# A minibinder against a STAS domain-containing protein

The target is a STAS domain-containing protein from Enorma.

Target sequence: MEEAGLDVRVVDGAPTARIALSGRLDTVSAPAFQEQALSLVADATTFVLDCSELSYLSSAGLRTLLLIHKRLMAKGARLALDGVVSSVRDVLDLTGFSGIFDVLG

Starting binder: SDEVWSADELAFGLKNPELRKLLKKALEAKTEKEKKEAREEAKEFLKKFLGKSYSDEDVKFLVILLIAELKELQ

Predicted structure:
């Protein structure tokens, strides 16, 4: 069975925000994720995406991550990606985004 | 304020044949040196057409986003 979609779970919403992603961050799921993520950026001093269950990242998803990252940069913070699996890591490396985000681990 | 990836700019980038050639060069390059050189060429090409106050960093971000868009079309 193929499930198109993304589960977004706020693990920590305090100033050390952590959001867990499961599934696909793509054209369909990116707008809702963007709205949720940006609502947390205003109060965040660190912002971590747990990507350990993120199986797919499209260019639309990358655009959303870049928007979040730029908002964090404006307040002296950076977007961190934790637990990125090899298929998604390869996309980040191939496109050049691995040089922009803090890819942990 | 963060319009480096506006719909018009993305459409321009993907439809311009010279820029697509540079983006494809970056996507297909086999070494990190070649990838960086191709991205820089694409950035300099884009700067010629952007008569606006885009920062060097924003143009770099646009190039990288356009490479990701091109990858998906393949």
């Amino acid at each position: 069975m193929e499930e198109a979609g993304l589960d977004v779970r706020v693990v920590d919403g305090a100033p050390t925000a952590r959001i867990a992603l499961s599934g696909r961050l793509d054209t369909v799921s990116a707008p809702a994720f963007q709205e949720q993520a940006l609502s947390l950026v205003a109060d965040a001093t660190t912002f971590v995406l747990d990507c350990s269950e993120l199986s797919y990242l499209s260019s639309a998803g990358l655009r959303t991550l870049l928007l979040i990252h730029k908002r964090l940069m404006a307040k002296g913070a950076r977007l961190a990606l934790d637990g990125v699996v090899s298929s998604v890591r390869d996309v980040l490396d191939l496109t050049g985004f691995s040089g922009i985000f803090d890819v942990l681990g | 304020s963060d319009e480096v990836w506006s719909a018009d700019e993305l459409a321009f980038g993907l439809k311009n044949p010279e820029l697509r050639k540079l983006l494809k060069k970056a996507l297909e390059a086999k070494t990190e040196k070649e990838k960086k050189e191709a991205r820089e060429e694409a950035k300099e090409f884009l700067k010629k057409f952007l008569g606006k106050s885009y920062s060097d960093e924003d143009v770099k971000f646009l190039v990288i986003l356009l490479i990701a868009e091109l990858k998906e079309l393949q």

All structures and binding changes described here are computational predictions, not experimental observations.

## Around the target's Thr95

The first candidate carries R39S and I67S, which are predicted to make it a much looser binder than the starting design, the initial baseline. In that design, binder Ile67 on helix 4 rests against target Thr95, while binder Arg39 on helix 3 grazes the target from Asp93 to Gly96. Serine is shorter than either and could leave this patch uncovered. The variant has no reliable placement on the target, however, and the two effects cannot be separated.

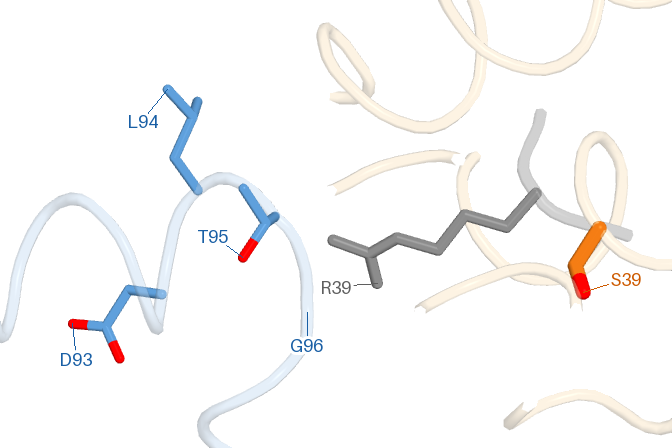
R39S, overlaid on the baseline pose near target Asp93, Leu94, Thr95 and Gly96, with the old side chain gray, the new one orange and target residues blue. Each close-up shows one of several predicted models, with close polar atoms joined by dashes; only those that persist from model to model count as bonds in the text.

In the R39L, F61L and A68K variant, the binder's computed hold on the target is much weaker. The baseline's Phe61 lies against target Leu66, Lys70 and Ile100, and its Ala68 meets target Thr95. No dependable bound structure emerges. Leucine plausibly covers less than the aromatic ring, and lysine may push a long, charged chain into space that suits a methyl group.

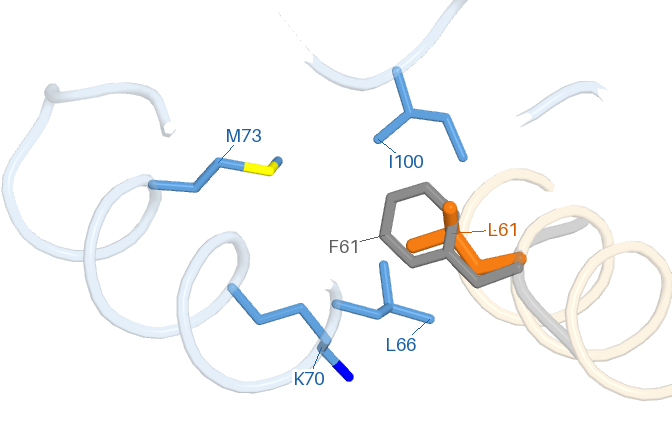
F61L, overlaid on the baseline pose beside target Leu66, Lys70, Met73 and Ile100.

The predicted consequence of A68M alone is weakened binding. The binder's small Ala68 sits against target Thr95, and with methionine there the docking becomes uncertain. Since methionine adds bulk without charge, the result suggests limited room at this position, which also fits the earlier lysine variant.

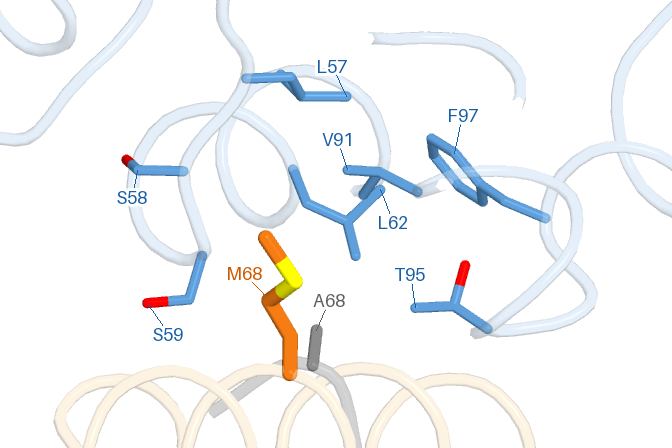
A68M among target Ser58, Ser59, Leu62, Val91, Thr95 and Phe97.

## Along the binder's helix 4

The combined L65P, E69Q and K71M change is expected to hurt binding severely. In the baseline, binder Leu65 leans on target Arg63, binder Glu69 hydrogen-bonds to target Ser59, and binder Lys71 lies against target Leu94. The new contacts cannot be assigned. Proline is a natural suspect, since it lacks the amide hydrogen that a helix needs, but the two lost charges may also matter.

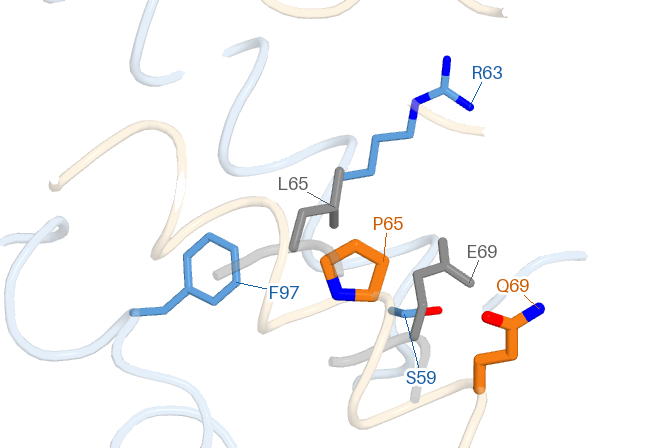
L65P and E69Q, overlaid on the baseline pose near target Ser59, Arg63 and Phe97.

Modelled binding after G13P and I67V is much weaker. Binder Gly13, on helix 1, has no stable contact with the target, so any harm from proline probably acts through the binder's own fold. Valine trims a carbon from binder Ile67, which touches target Thr95. With no trustworthy complex for this candidate, either explanation remains possible.

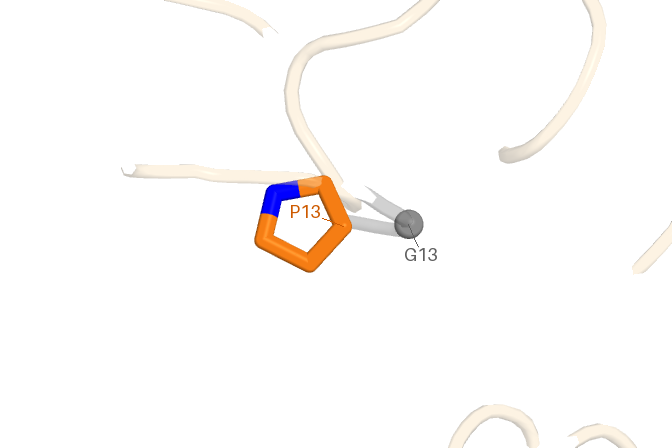
G13P, overlaid on the baseline pose, with no target residue near enough to draw.

Judged against the baseline, the L27M, F61W and L65M variant has a far looser predicted hold. The original binder residues all touch the target: Leu27 at target Leu94, Phe61 around target Leu66, and Leu65 at target Arg63. The replacements remain hydrophobic, yet the binder finds no well-defined position. Shape may therefore count as well as hydrophobicity, with the larger tryptophan ring one possible misfit.

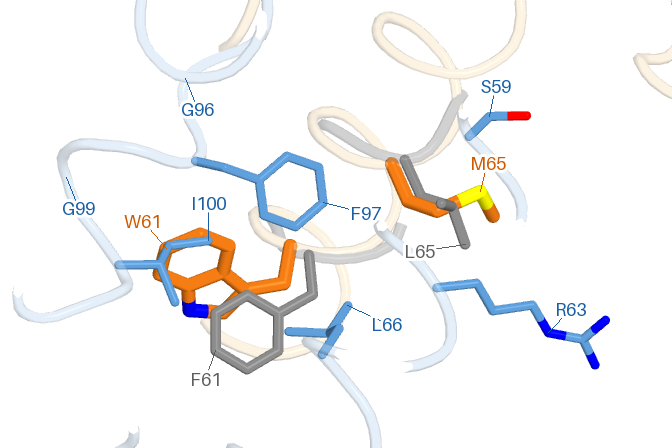
L65M and F61W, overlaid on the baseline pose near target Arg63, Leu66, Phe97 and Ile100.

R39M, F61H and E69K together are predicted to give a much looser binder than the baseline. The bound arrangement is unresolved, leaving only the old contacts as a guide. Histidine would bring a polar ring to target Leu66 and Ile100, lysine cannot accept a hydrogen bond from target Ser59 as glutamate can, and methionine removes a positive charge near target Asp93.

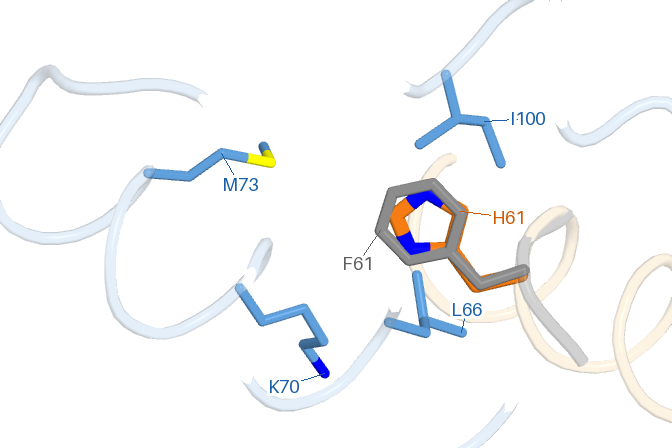
F61H, overlaid on the baseline pose beside target Leu66, Lys70, Met73 and Ile100.

In the D2E, V4T and D58E variant, the modelled hold on the target is much weaker. Binder Asp2 and Val4, in the N-terminal loop, only brush target Leu67 and Lys70 respectively, whereas binder Asp58 forms a salt bridge with that lysine. Every charge is kept, but the variant cannot be placed with confidence. A longer acid might misalign the bridge, though the contacts do not readily explain so large a loss.

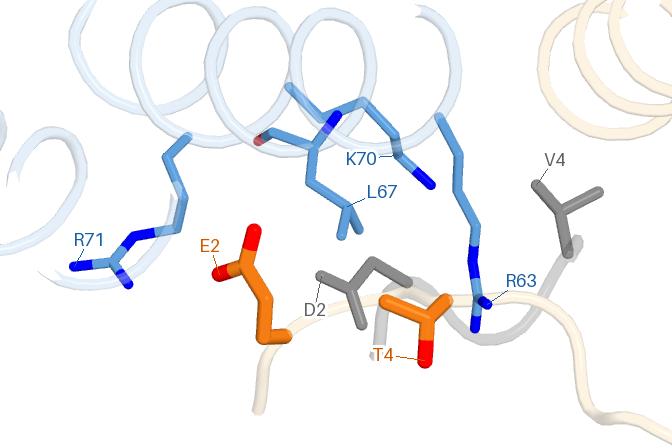
V4T and D2E, overlaid on the baseline pose near target Arg63, Leu67, Lys70 and Arg71.

The computed consequence of I64M is greatly strengthened binding. Binder Ile64 contacts target Gly96, Phe97 and Ile100; methionine keeps the first two and trades Ile100 for Thr95. Binder Arg39 now also settles against target Thr95 and hydrogen-bonds to the backbone of target Leu94. Meanwhile, binder Phe61 loses target Lys70, and binder Ala68 loses target Thr95. The flexible, unbranched methionine probably follows this surface better than the branched isoleucine, allowing the neighbouring contacts to rearrange. This candidate becomes the baseline.

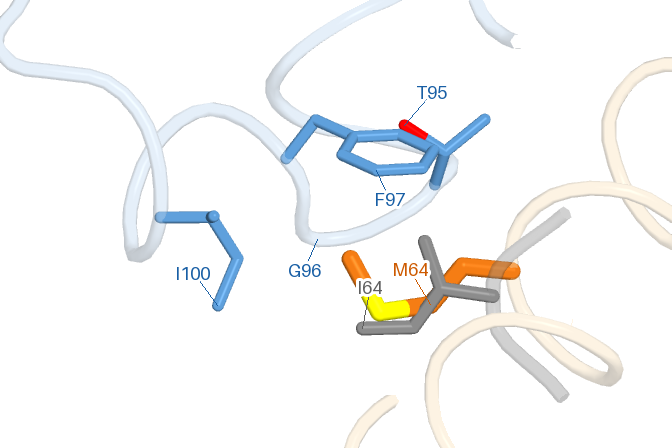
I64M beside target Thr95, Gly96, Phe97 and Ile100.

## Around the target's Ser59 and Arg63

The S6R change is predicted to be roughly neutral for binding. Binder Ser6 only skims target Arg63, and the arginine makes no lasting contact. A loop side chain can presumably turn toward solvent and avoid the like charge at little cost. The mutation is not kept.

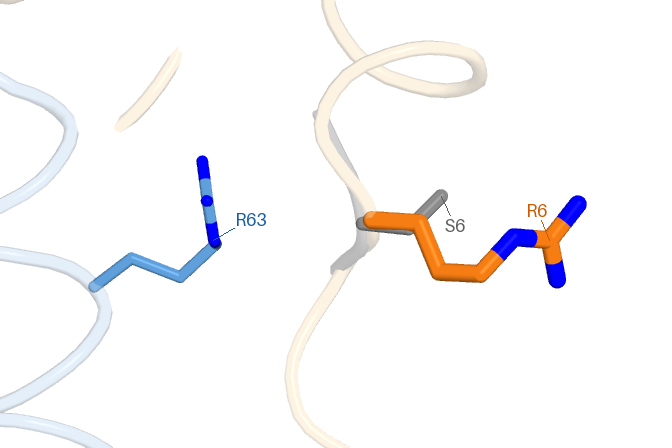
S6R near target Arg63.

Predicted binding after E72A is much weaker. Binder Glu72 nestles against target Ser58 and Ser59, hydrogen-bonding to both the backbone and the side chain of Ser59. Alanine keeps none of this, and the bond from binder Arg39 to the backbone of target Leu94 also disappears. This single mutation suggests that the carboxylate is an anchor that helps seat other parts of the binder.

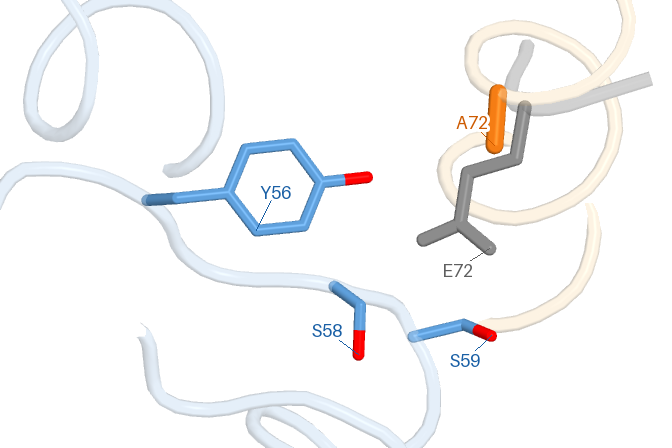
E72A beside target Tyr56, Ser58 and Ser59.

Against the baseline, the R39N, F61M and L65M variant's computed hold is far looser. Both methionines keep their predecessors' target partners: Leu66 and Ile100 for binder position 61, and Leu62, Arg63, Leu66 and Phe97 for position 65. The shorter binder Asn39, however, loses target Leu94 and Thr95, and binder Lys35 takes over the backbone hydrogen bond. Binder Met64 exchanges target Thr95 for Ile100, and binder Ala68 leaves target Ser59. Poorer coverage of target Thr95 may explain the loss, but no single mutation can be blamed.

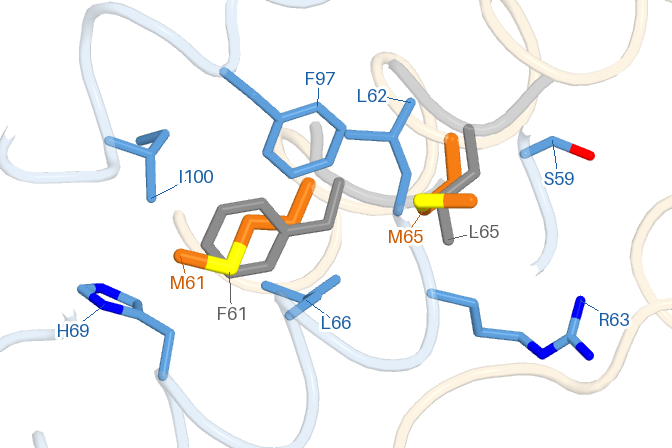
L65M and F61M near target Leu62, Arg63, Leu66, Phe97 and Ile100.

## The edges of the interface

D2N and L27F are expected to make the binder tighter than the baseline. Binder Phe27, on helix 2, rests on target Leu94 as leucine did, and binder Met64 adds a contact with target Ile100. Binder Asn2 just reaches target Lys70, whereas the aspartate had no regular partner. The broader ring may cover target Leu94 more fully, although its effect is not isolated. Both mutations join I64M in the baseline.

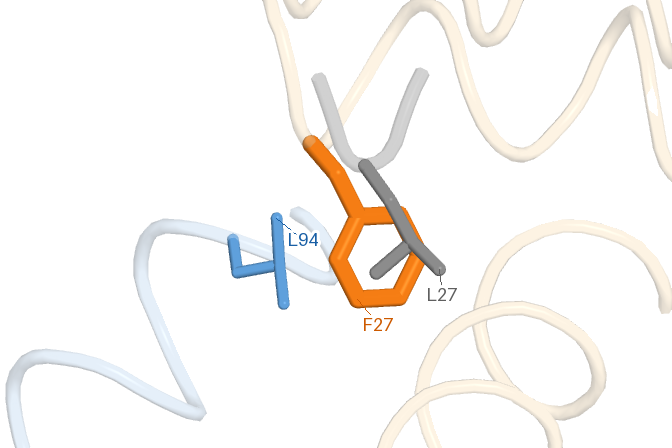
L27F beside target Leu94.

In the S6T, F12E and F45Y variant, the predicted hold on the target is stronger. Binder Thr6 brushes target Arg63 just as serine did, and binder positions 12 and 45, on helices 1 and 3, have no consistent target contact before or after. The contacts do not explain the gain, which might arise from the binder's fold or overall charge. All three mutations are carried forward.

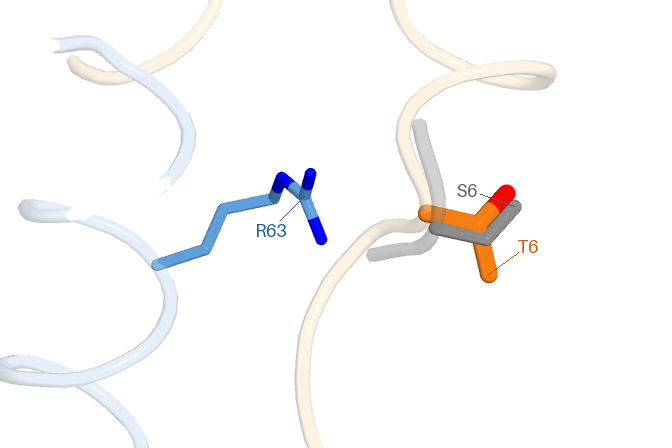
S6T near target Arg63.

The modelled consequence of V4L, E57Q and E69D is greatly weakened binding. Binder Val4 by now sits against target Leu66 and Leu67, whereas leucine merely grazes target Arg71. Binder Gln57 makes a faint new contact with target Ile100, and binder Asp69 keeps the hydrogen bond to target Ser59 while adding a salt bridge to target Arg63. The binder also shifts: its Leu65 gains target Leu66, but its Phe27 leaves target Leu94 and its Arg39 releases target Leu94 and Thr95. The new salt bridge apparently cannot repay these losses.

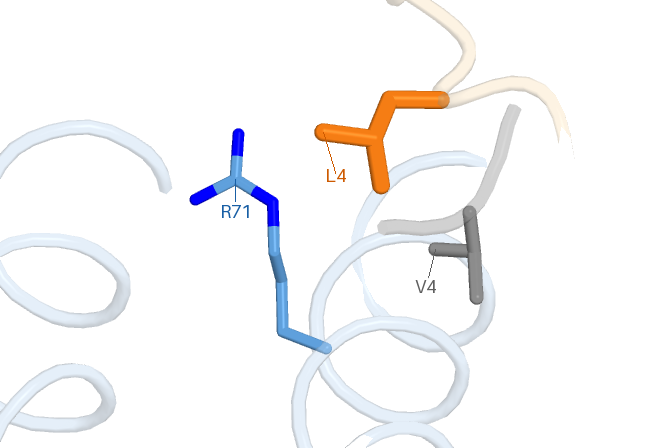
V4L near target Arg71, with the old binder overlaid on the new pose.

The E72Y change is predicted to hurt binding severely. Tyrosine still touches target Ser58 but loses the packing and hydrogen bonds that binder Glu72 makes with target Ser59. New contacts, a backbone hydrogen bond from binder Trp5 to target Arg63 and packing of binder Leu65 against target Leu66, do not compensate. Taken with E72A, this suggests that the site needs the carboxylate's hydrogen bonds and that bulk is no substitute.

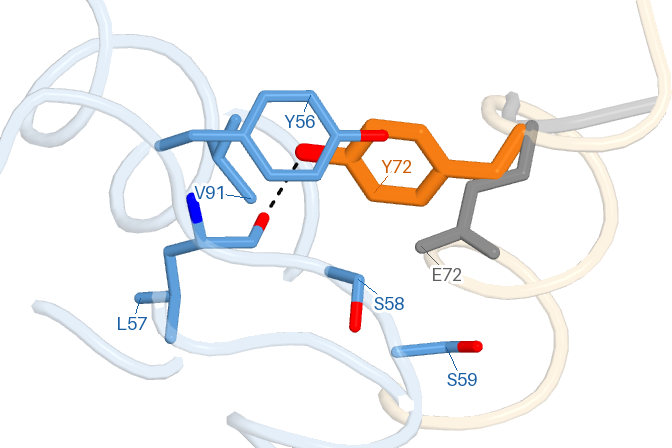
E72Y among target Tyr56, Leu57, Ser58, Ser59 and Val91.

## The interface as a whole

The best design carries D2N, S6T, F12E, L27F, F45Y and I64M, and is predicted to bind far better than the start, with a confidently modelled interface.

Final binder: SNEVWTADELAEGLKNPELRKLLKKAFEAKTEKEKKEAREEAKEYLKKFLGKSYSDEDVKFLVMLLIAELKELQ

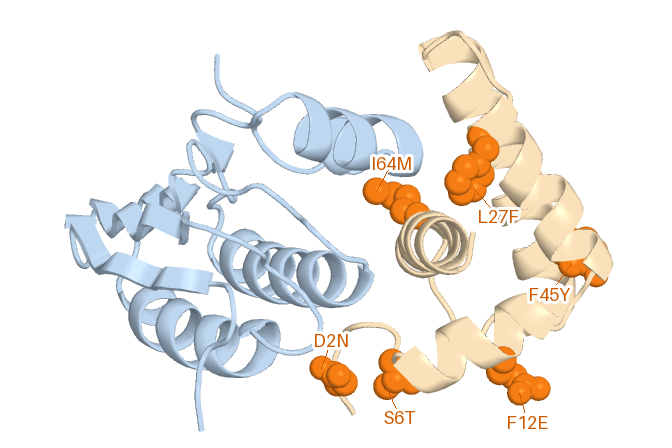
The final complex, with the target pale blue, the binder pale orange and side chains that differ from the start as orange spheres.

The predictions favor a binder helix that lays hydrophobic side chains across target Leu62, Leu66, Thr95, Phe97 and Ile100. The clearest gain comes from flexible methionine at binder position 64. Around it sit binder Phe61, Leu65 and Ile67, whose replacements fare badly but are tested only in combinations. Binder position 68 appears to need a small residue.

Polar contacts flank this core. The best supported is binder Glu72 on target Ser59, accompanied by binder Glu69. At the other end, binder Asp58 pairs with target Lys70, and binder Glu3 with target Arg71, while binder Val4 covers target Leu66 and Leu67. Along the side, the favored design holds target Leu94 with binder Phe27 and Lys71, and uses the long Arg39 to hydrogen-bond to the target backbone there.

The predictions argue against removing the carboxylate at binder position 72 or enlarging position 68. Less directly, they disfavor proline within the binder's helices, a shorter residue at its position 39, and new contacts gained at the expense of those with target Ser59, Leu94 and Thr95.